# Side-chain recognition between a minibinder and a nitroreductase domain

The target was a nitroreductase domain-containing protein from Bacillales.

Target sequence: MELSDLQGGIHSPKDFLDRPVSQELILELLNHAVWAPNDGLREPWRFIFADNRNGKLMQGLQEHAPAYLLVLVKEEADHHKREEDFAAVCCLIQNFRLLAHEQGLGVRSTLHDWMYDRSRAETFGVLGNERIAAVLDLGYGAEQPEGKAEMAEPQLQFELL

Starting minibinder: NEFRRRVRREGRLYLDFLVDPSDDELSREIYQAQIDVYRAYQDGDEAAYERAAERLARLREEYERRQ

A model of the two together, with the target as the first chain:
Amino acid sequence: MELSDLQGGIHSPKDFLDRPVSQELILELLNHAVWAPNDGLREPWRFIFADNRNGKLMQGLQEHAPAYLLVLVKEEADHHKREEDFAAVCCLIQNFRLLAHEQGLGVRSTLHDWMYDRSRAETFGVLGNERIAAVLDLGYGAEQPEGKAEMAEPQLQFELL
Amino acid sequence: NEFRRRVRREGRLYLDFLVDPSDDELSREIYQAQIDVYRAYQDGDEAAYERAAERLARLREEYERRQ
Repeated sequence: MELSDLQGGIHSPKDFLDRPVSQELILELLNHAVWAPNDGLREPWRFIFADNRNGKLMQGLQEHAPAYLLVLVKEEADHHKREEDFAAVCCLIQNFRLLAHEQGLGVRSTLHDWMYDRSRAETFGVLGNERIAAVLDLGYGAEQPEGKAEMAEPQLQFELL
Repeated sequence: NEFRRRVRREGRLYLDFLVDPSDDELSREIYQAQIDVYRAYQDGDEAAYERAAERLARLREEYERRQ
């Protein structure tokens, strides 16, 4: 299964408005997103939300956004379990992106070197048995496409394990 | 674990928010309470979860008041 199949039809806005992102909305979306990916037995994820109150801790580390969601995954010594857990987190993230899109909320995902800095991660509340799997920049764009998005075949293709 | 399944079914997944525990005592307490909620959830300890969640709610209410 290619990742493009999981992300179909979602376009991330390049610029975010200075509109607040509700923590309550994010929690509601996450409650739905965690139901889809697998059997749910291990639940290897945790979430940390940042908005304008403490989003300045992200300054210099990320592009500006009204809010951020840190998606954490438990460290797992067993290689197979580690791969399964990361795949589950990826599925969760795609579910979240689809649900966010329905609400007009833009989601931008990038990987940055600071995410692997253990000292900074611990300051943000990442436990020793966890790592950052993704940081999602959250916000509303100036305009959102109405109706179903039509897209050319994605340029990024990879296989989920 | 039946407790964890119930929490998910009821839409009660918890969501931490980012605080700098070095800012002041309240921020430190929120930081720790959020970890306590998570650990209680992972352990399936419903009593510990409810206590930690109640404390966290009070701390967050105070945090909002000070903003």

All structures here were computed, and every effect on binding is a prediction drawn from them, not a measurement.

## 1. N1D, Y14F, F17W

Binder Asn1 and Tyr14 had no lasting contacts, while Phe17, on the binder's strand, grazed target Gln23, Ile48 and Phe49. The candidate was a better predicted binder and became the running best. Phe14 paired its backbone with target Phe47, and Trp17 lay against target Gln23 and Arg53, hydrogen-bonding to the former. Longer strand pairing or the indole's hydrogen-bond donor may have helped.

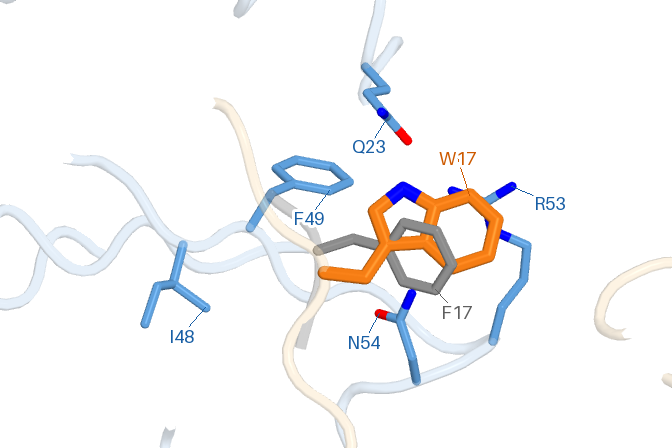
F17W near target Gln23 and Arg53, with the old side chain gray, the new one orange and target residues blue. Throughout, dashed lines are the polar contacts of just the one model drawn; the discussion ignores those that don't recur across predictions.

## 2. L15I, D16F, W17I

Along the binder's strand, Leu15 touched target Gln23, Leu27, Phe47 and Phe49, Asp16 formed a salt bridge with target Arg46, and Trp17 met target Gln23. Predicted binding was essentially unchanged, and the running best stood. Ile15 retained the hydrophobic contacts, while Phe16 kept the backbone pairing and leaned on Arg46, perhaps offsetting the lost polar bonds.

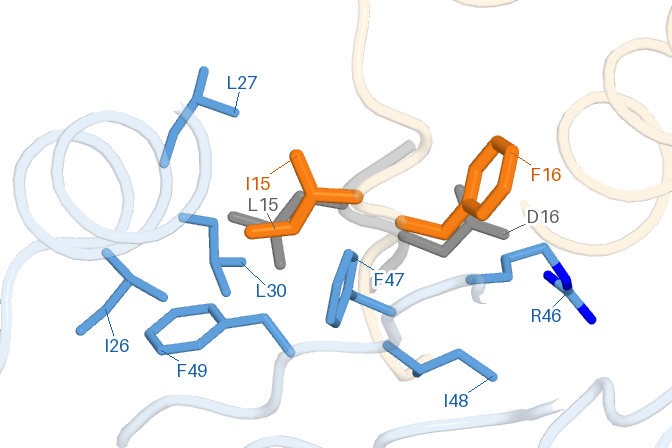
L15I and D16F beside target Leu27, Arg46, Phe47 and Phe49.

## 3. L15K, D16I

Binder Leu15 occupied a largely hydrophobic patch, and Asp16 paired with target Arg46. The modelled interaction became much weaker. No reliable pose emerged, but burying lysine's charge while removing a salt bridge was plausibly costly.

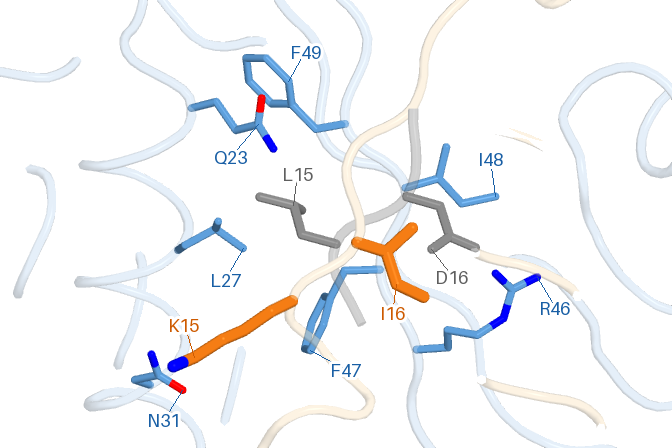
L15K and D16I near target Leu27, Arg46 and Phe47.

## 4. F14Y, W17L, Y63R

Binder Phe14 paired with target Phe47, Trp17 touched target Gln23 and Arg53, and Tyr63, in the third helix, skimmed Arg53. This candidate scored below the running best. The Phe14 pairing, the Trp17 hydrogen bond and binder Glu64's salt bridge to Arg53 disappeared. Arg63 approached Arg53, possibly adding repulsion.

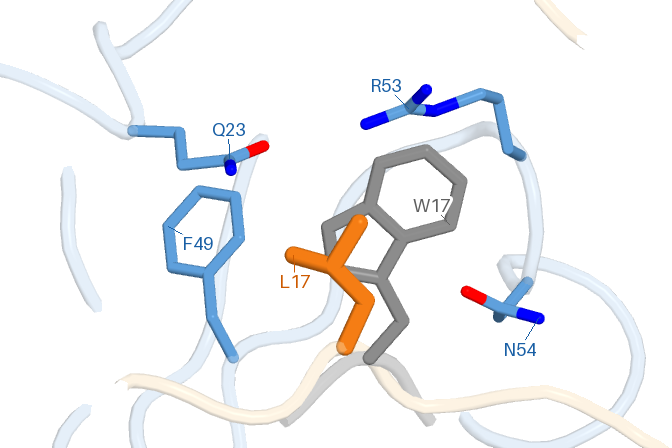
W17L with target Gln23, Phe49 and Arg53.

## 5. G11L, L13N, W17L, L18N

Binder Gly11 brushed target Asn31, and Trp17 met target Gln23. Flanking the binder's strand, Leu13 covered target Leu27, Leu30 and Val34, and Leu18 reached target Leu57, Met58 and Phe124. Predicted binding was greatly reduced. Although Leu11 gained packing, Asn13 disengaged, Leu17 made little contact and Asn18 lost those deeper partners, suggesting that small amides suited neither hydrophobic patch.

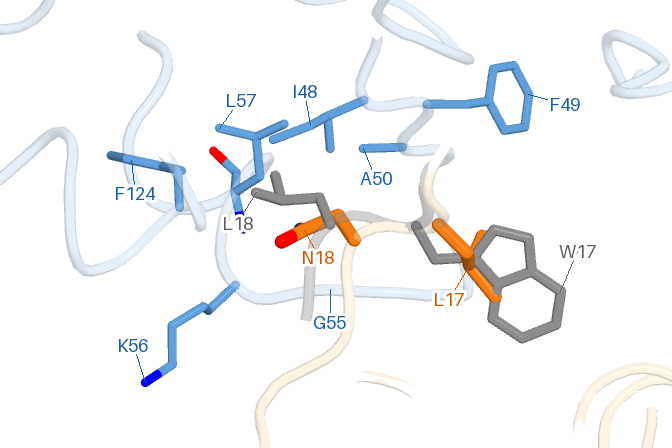
L18N and W17L near target Ile48, Ala50, Leu57 and Phe124.

## 6. W17P, Y31R, Y63R

Binder Trp17 hydrogen-bonded to target Gln23, and Tyr31, in the second helix, to the backbone of target Glu122; Tyr63 made little contact. Together the mutations were predicted to be neutral and were not kept. Pro17 still touched Gln23, and Arg31 bonded to the backbone of target Thr123, apparently an adequate substitute. Arg63 had no steady partner.

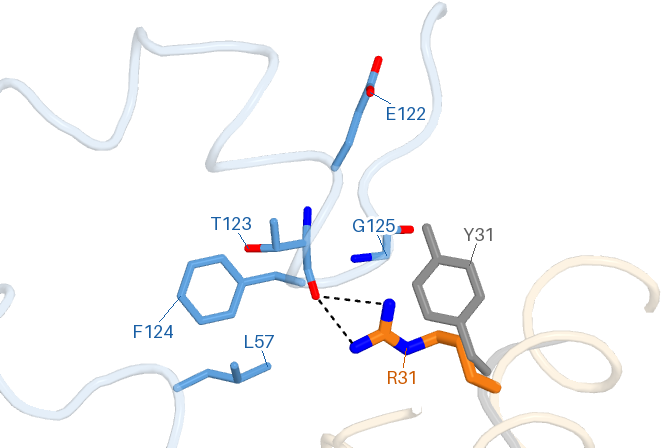
Y31R beside target Glu122, Thr123, Phe124 and Gly125.

## 7. F14S, W17K

Binder Phe14 paired with target Phe47, while Trp17 rested against target Gln23 and Arg53. The result was a far poorer predicted binder. Ser14 lost the pairing and Lys17 sat near Arg53, so a frayed strand and charge repulsion may both have contributed.

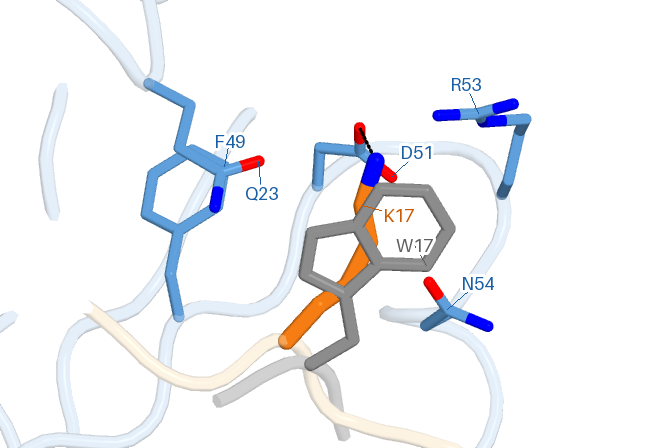
W17K near target Gln23 and Arg53.

## 8. L15G, R39E, E64D

Binder Leu15 lay on target Leu27, Phe47 and Phe49, Arg39 grazed target Leu127, and Glu64 formed a salt bridge with target Arg53. The candidate scored far below the running best and could not be placed reliably. Glycine, lacking a side chain, probably sacrificed packing and strand stability, though its effect was not isolated.

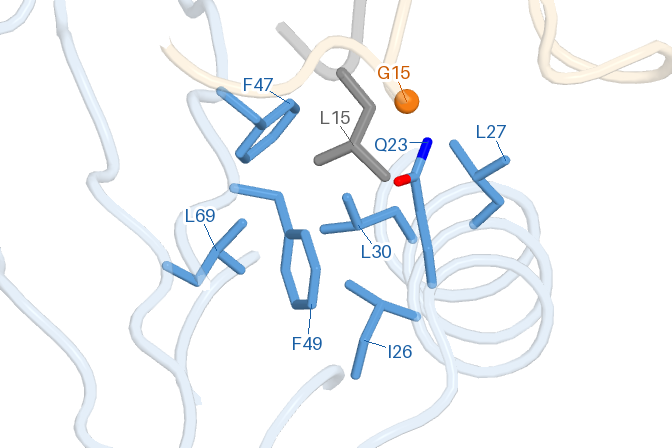
L15G among target Leu27, Phe47 and Phe49.

## 9. L18Y, E25P

Binder Leu18 nestled among target Ile48, Ala50, Leu57, Met58 and Phe124; Glu25, in the second helix, had no steady partner. The modelled interaction became much stronger, making this the running best. Tyr18 kept Ala50, Leu57 and Phe124, while binder Arg8 and Phe14 gained contact with target Pro44. Pro25 stayed off the interface but might have stiffened the binder. The contacts did not clearly explain so large a gain.

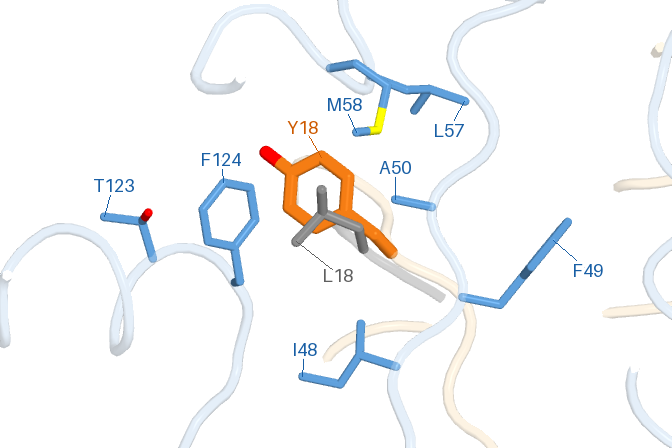
L18Y with target Ala50, Leu57 and Phe124.

## 10. V7Y, R8K, L13F, Y18L

In the binder's first helix, Val7 skimmed target Pro44 and Arg8 formed a salt bridge with target Glu43. Binder Leu13 touched target Leu30, Asn31, Val34 and Phe47, and Tyr18 adjoined target Phe124. Predicted binding improved, and all four mutations were carried forward.

Tyr7 and Lys8 pressed against Pro44, although the salt bridge was gone. Phe13 additionally reached target Leu27 and Trp45, and the restored Leu18 regained target Ile48 and Met58. Broader nonpolar coverage was the likely benefit, with no single mutation demonstrably responsible.

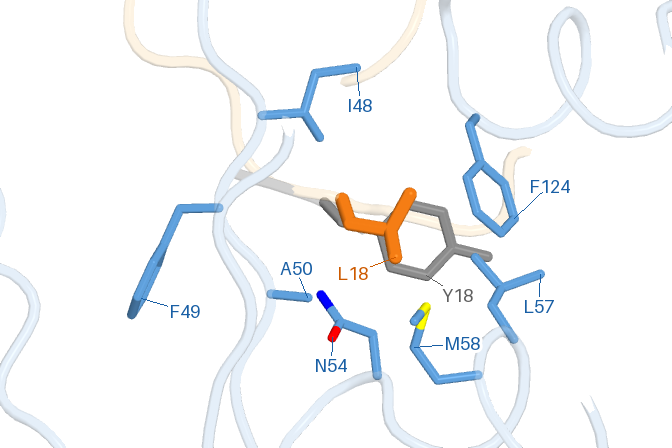
Y18L among target Ile48, Leu57, Met58 and Phe124.

## 11. L18N, I35N

Binder Leu18 filled its hydrophobic site, and Ile35, in the second helix, touched target Leu127. The pair was predicted to be deleterious. Asn18 preserved the backbone hydrogen bonds but lost target Ile48, Leu57 and Met58, and Asn35 left Leu127. Backbone bonding apparently could not make up for lost nonpolar packing.

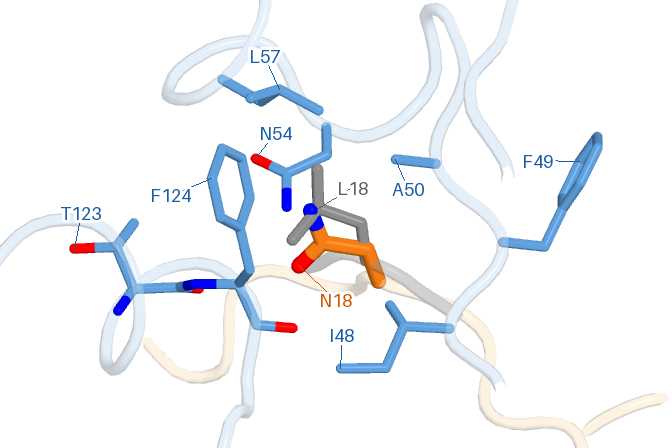
L18N near target Ile48, Ala50, Leu57 and Phe124.

## 12. K8N, D16F

Binder Lys8 lay along target Glu43 and Pro44, and Asp16 paired with target Arg46. Predicted binding was reduced. Asn8 traded Glu43 for the backbone of target Arg42, and Phe16 replaced the salt bridge with packing. Lost charge complementarity may have mattered, although candidate 2 had tolerated D16F in different company.

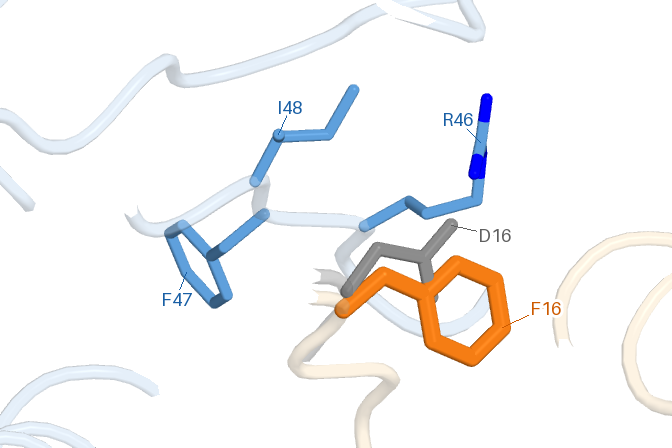
D16F beside target Arg46, Phe47 and Ile48.

## 13. R9M, Y38R

Binder Arg9 scarcely reached target Trp35, whereas Tyr38, in the second helix, lay against target Arg46 and Leu127 and hydrogen-bonded to target Glu130. The modelled interaction weakened sharply. Met9 had no stable contact, and Arg38 lost Leu127 and Glu130 while bringing a probably repulsive charge to Arg46.

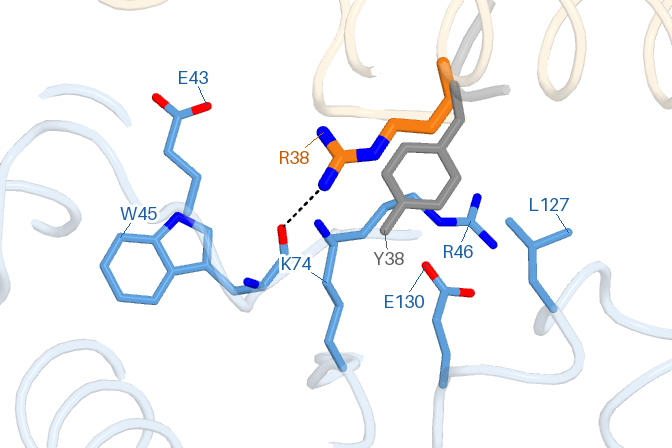
Y38R with target Arg46, Leu127 and Glu130.

## 14. D16K, Q67S

Binder Asp16 countered the charge of target Arg46, and the terminal Gln67 touched target Arg53. This was a much poorer predicted binder, with no dependable pose. Reversing the charge opposite Arg46 was a plausible cause, though Ser67 could have contributed.

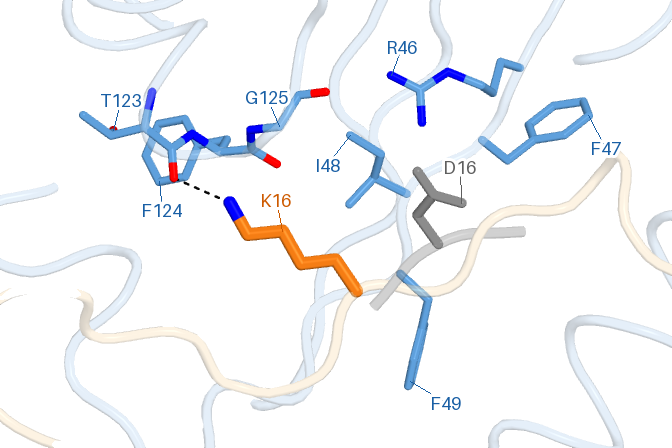
D16K near target Arg46 and Ile48.

## 15. F13L, F14L, D16Y, Y31E

Binder Phe13 covered the patch around target Val34, and Phe14 paired with target Trp45 and Phe47. Binder Asp16 and Tyr31 bonded to target Arg46 and Glu122, respectively. The combination was predicted to be strongly deleterious. Leu13 lost Val34 and Trp45, Leu14 its backbone pairing, Tyr16 the salt bridge and Glu31 all steady contact. These losses probably accumulated.

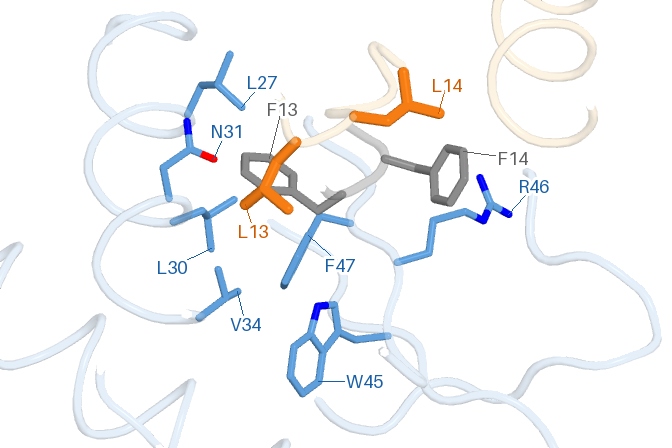
F13L and F14L beside target Val34, Trp45 and Phe47.

## 16. R9D, Q67I

Binder Arg9 only brushed target Trp35, and Gln67 rested on target Arg53. The candidate scored far below the running best, and its placement was uncertain. Such sparse original contacts did not explain the drop.

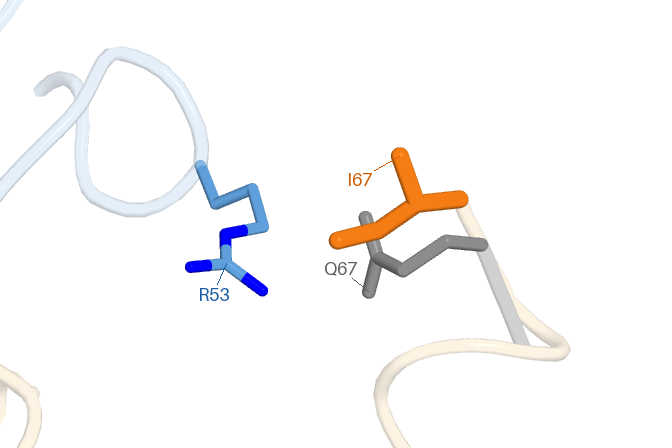
Q67I beside target Arg53.

## 17. K8R, F13G, L15N

Binder Lys8 touched target Glu43 and Pro44, while Phe13 and Leu15 shared target Leu27, Leu30 and Phe47. Predicted binding was severely reduced, leaving no trustworthy pose. Because earlier running bests had carried Arg8, stripping the hydrophobic pair was the likelier cause.

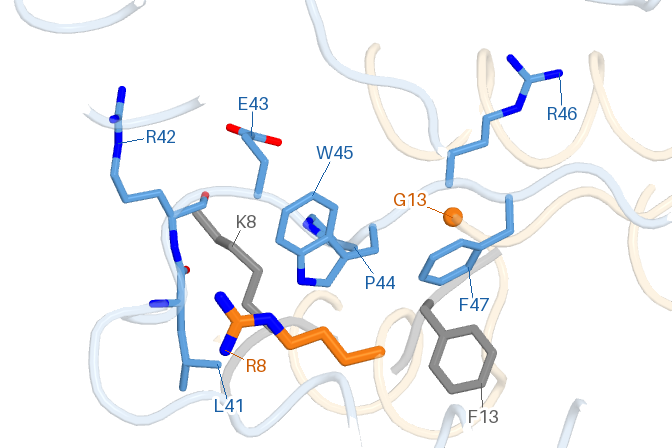
K8R and F13G, overlaid on the earlier design's pose, near target Glu43, Pro44, Trp45 and Phe47.

## 18. R9Y, F14M, Y31N, Y38N

Binder Arg9 grazed target Trp35, Phe14 lay on target Pro44 and Arg46, and Tyr31 and Tyr38 hydrogen-bonded to target Glu122 and Glu130, respectively. The modelled interaction became far weaker, with no credible arrangement of the complex. Losing those aromatic side chains together may have undermined both the strand and helix contacts.

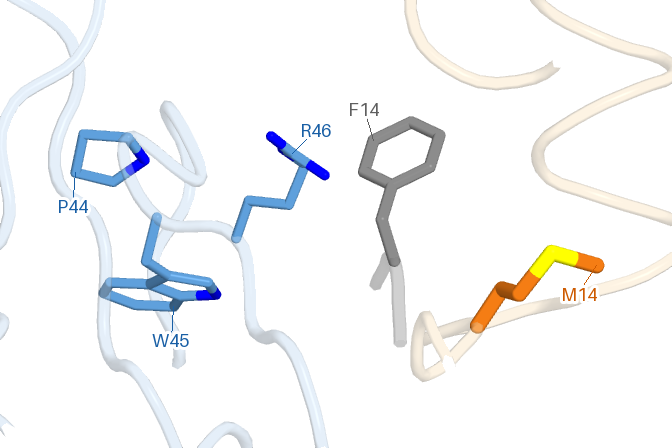
F14M near target Pro44, Trp45 and Arg46.

## What the predictions favored

Candidate 10 was the overall best and a far better predicted binder than the start. It carried N1D, V7Y, R8K, L13F, Y14F, F17W and E25P.

Final sequence: DEFRRRYKREGRFFLDWLVDPSDDPLSREIYQAQIDVYRAYQDGDEAAYERAAERLARLREEYERRQ

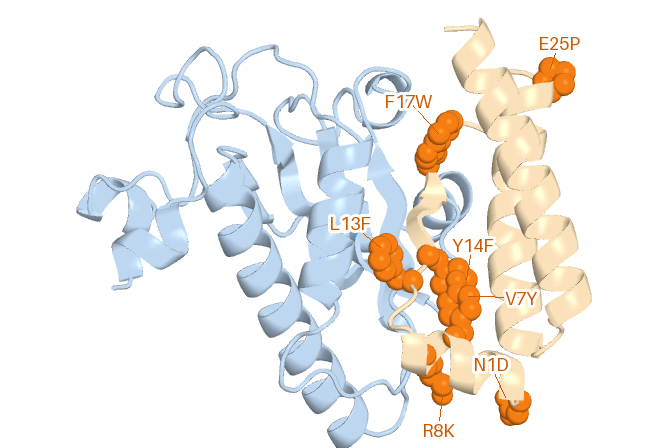
The final complex, with the target pale blue, the binder pale orange and side chains differing from the start as orange spheres.

The predictions favored backbone pairing of binder positions 14, 16 and 18 with target Trp45, Phe47 and Phe49, surrounded by hydrophobic side chains. Binder Phe13 and Leu15 covered the patch around target Leu27 and Leu30, while Tyr7, Lys8 and Phe14 gathered at target Pro44. Leucine or tyrosine at binder position 18 suited target Leu57 and Phe124. Binder Asp16 and Tyr38 complemented target Arg46, although phenylalanine at 16 was once tolerated. Binder positions 17 and 31 accepted some variety.

The predictions disfavored candidates with polar residues or glycine at binder positions 13 and 15, asparagine at 18, replacements for Phe14, or positive charges close to target Arg46 or Arg53. Since mutations always came in groups, each of these preferences remained an inference.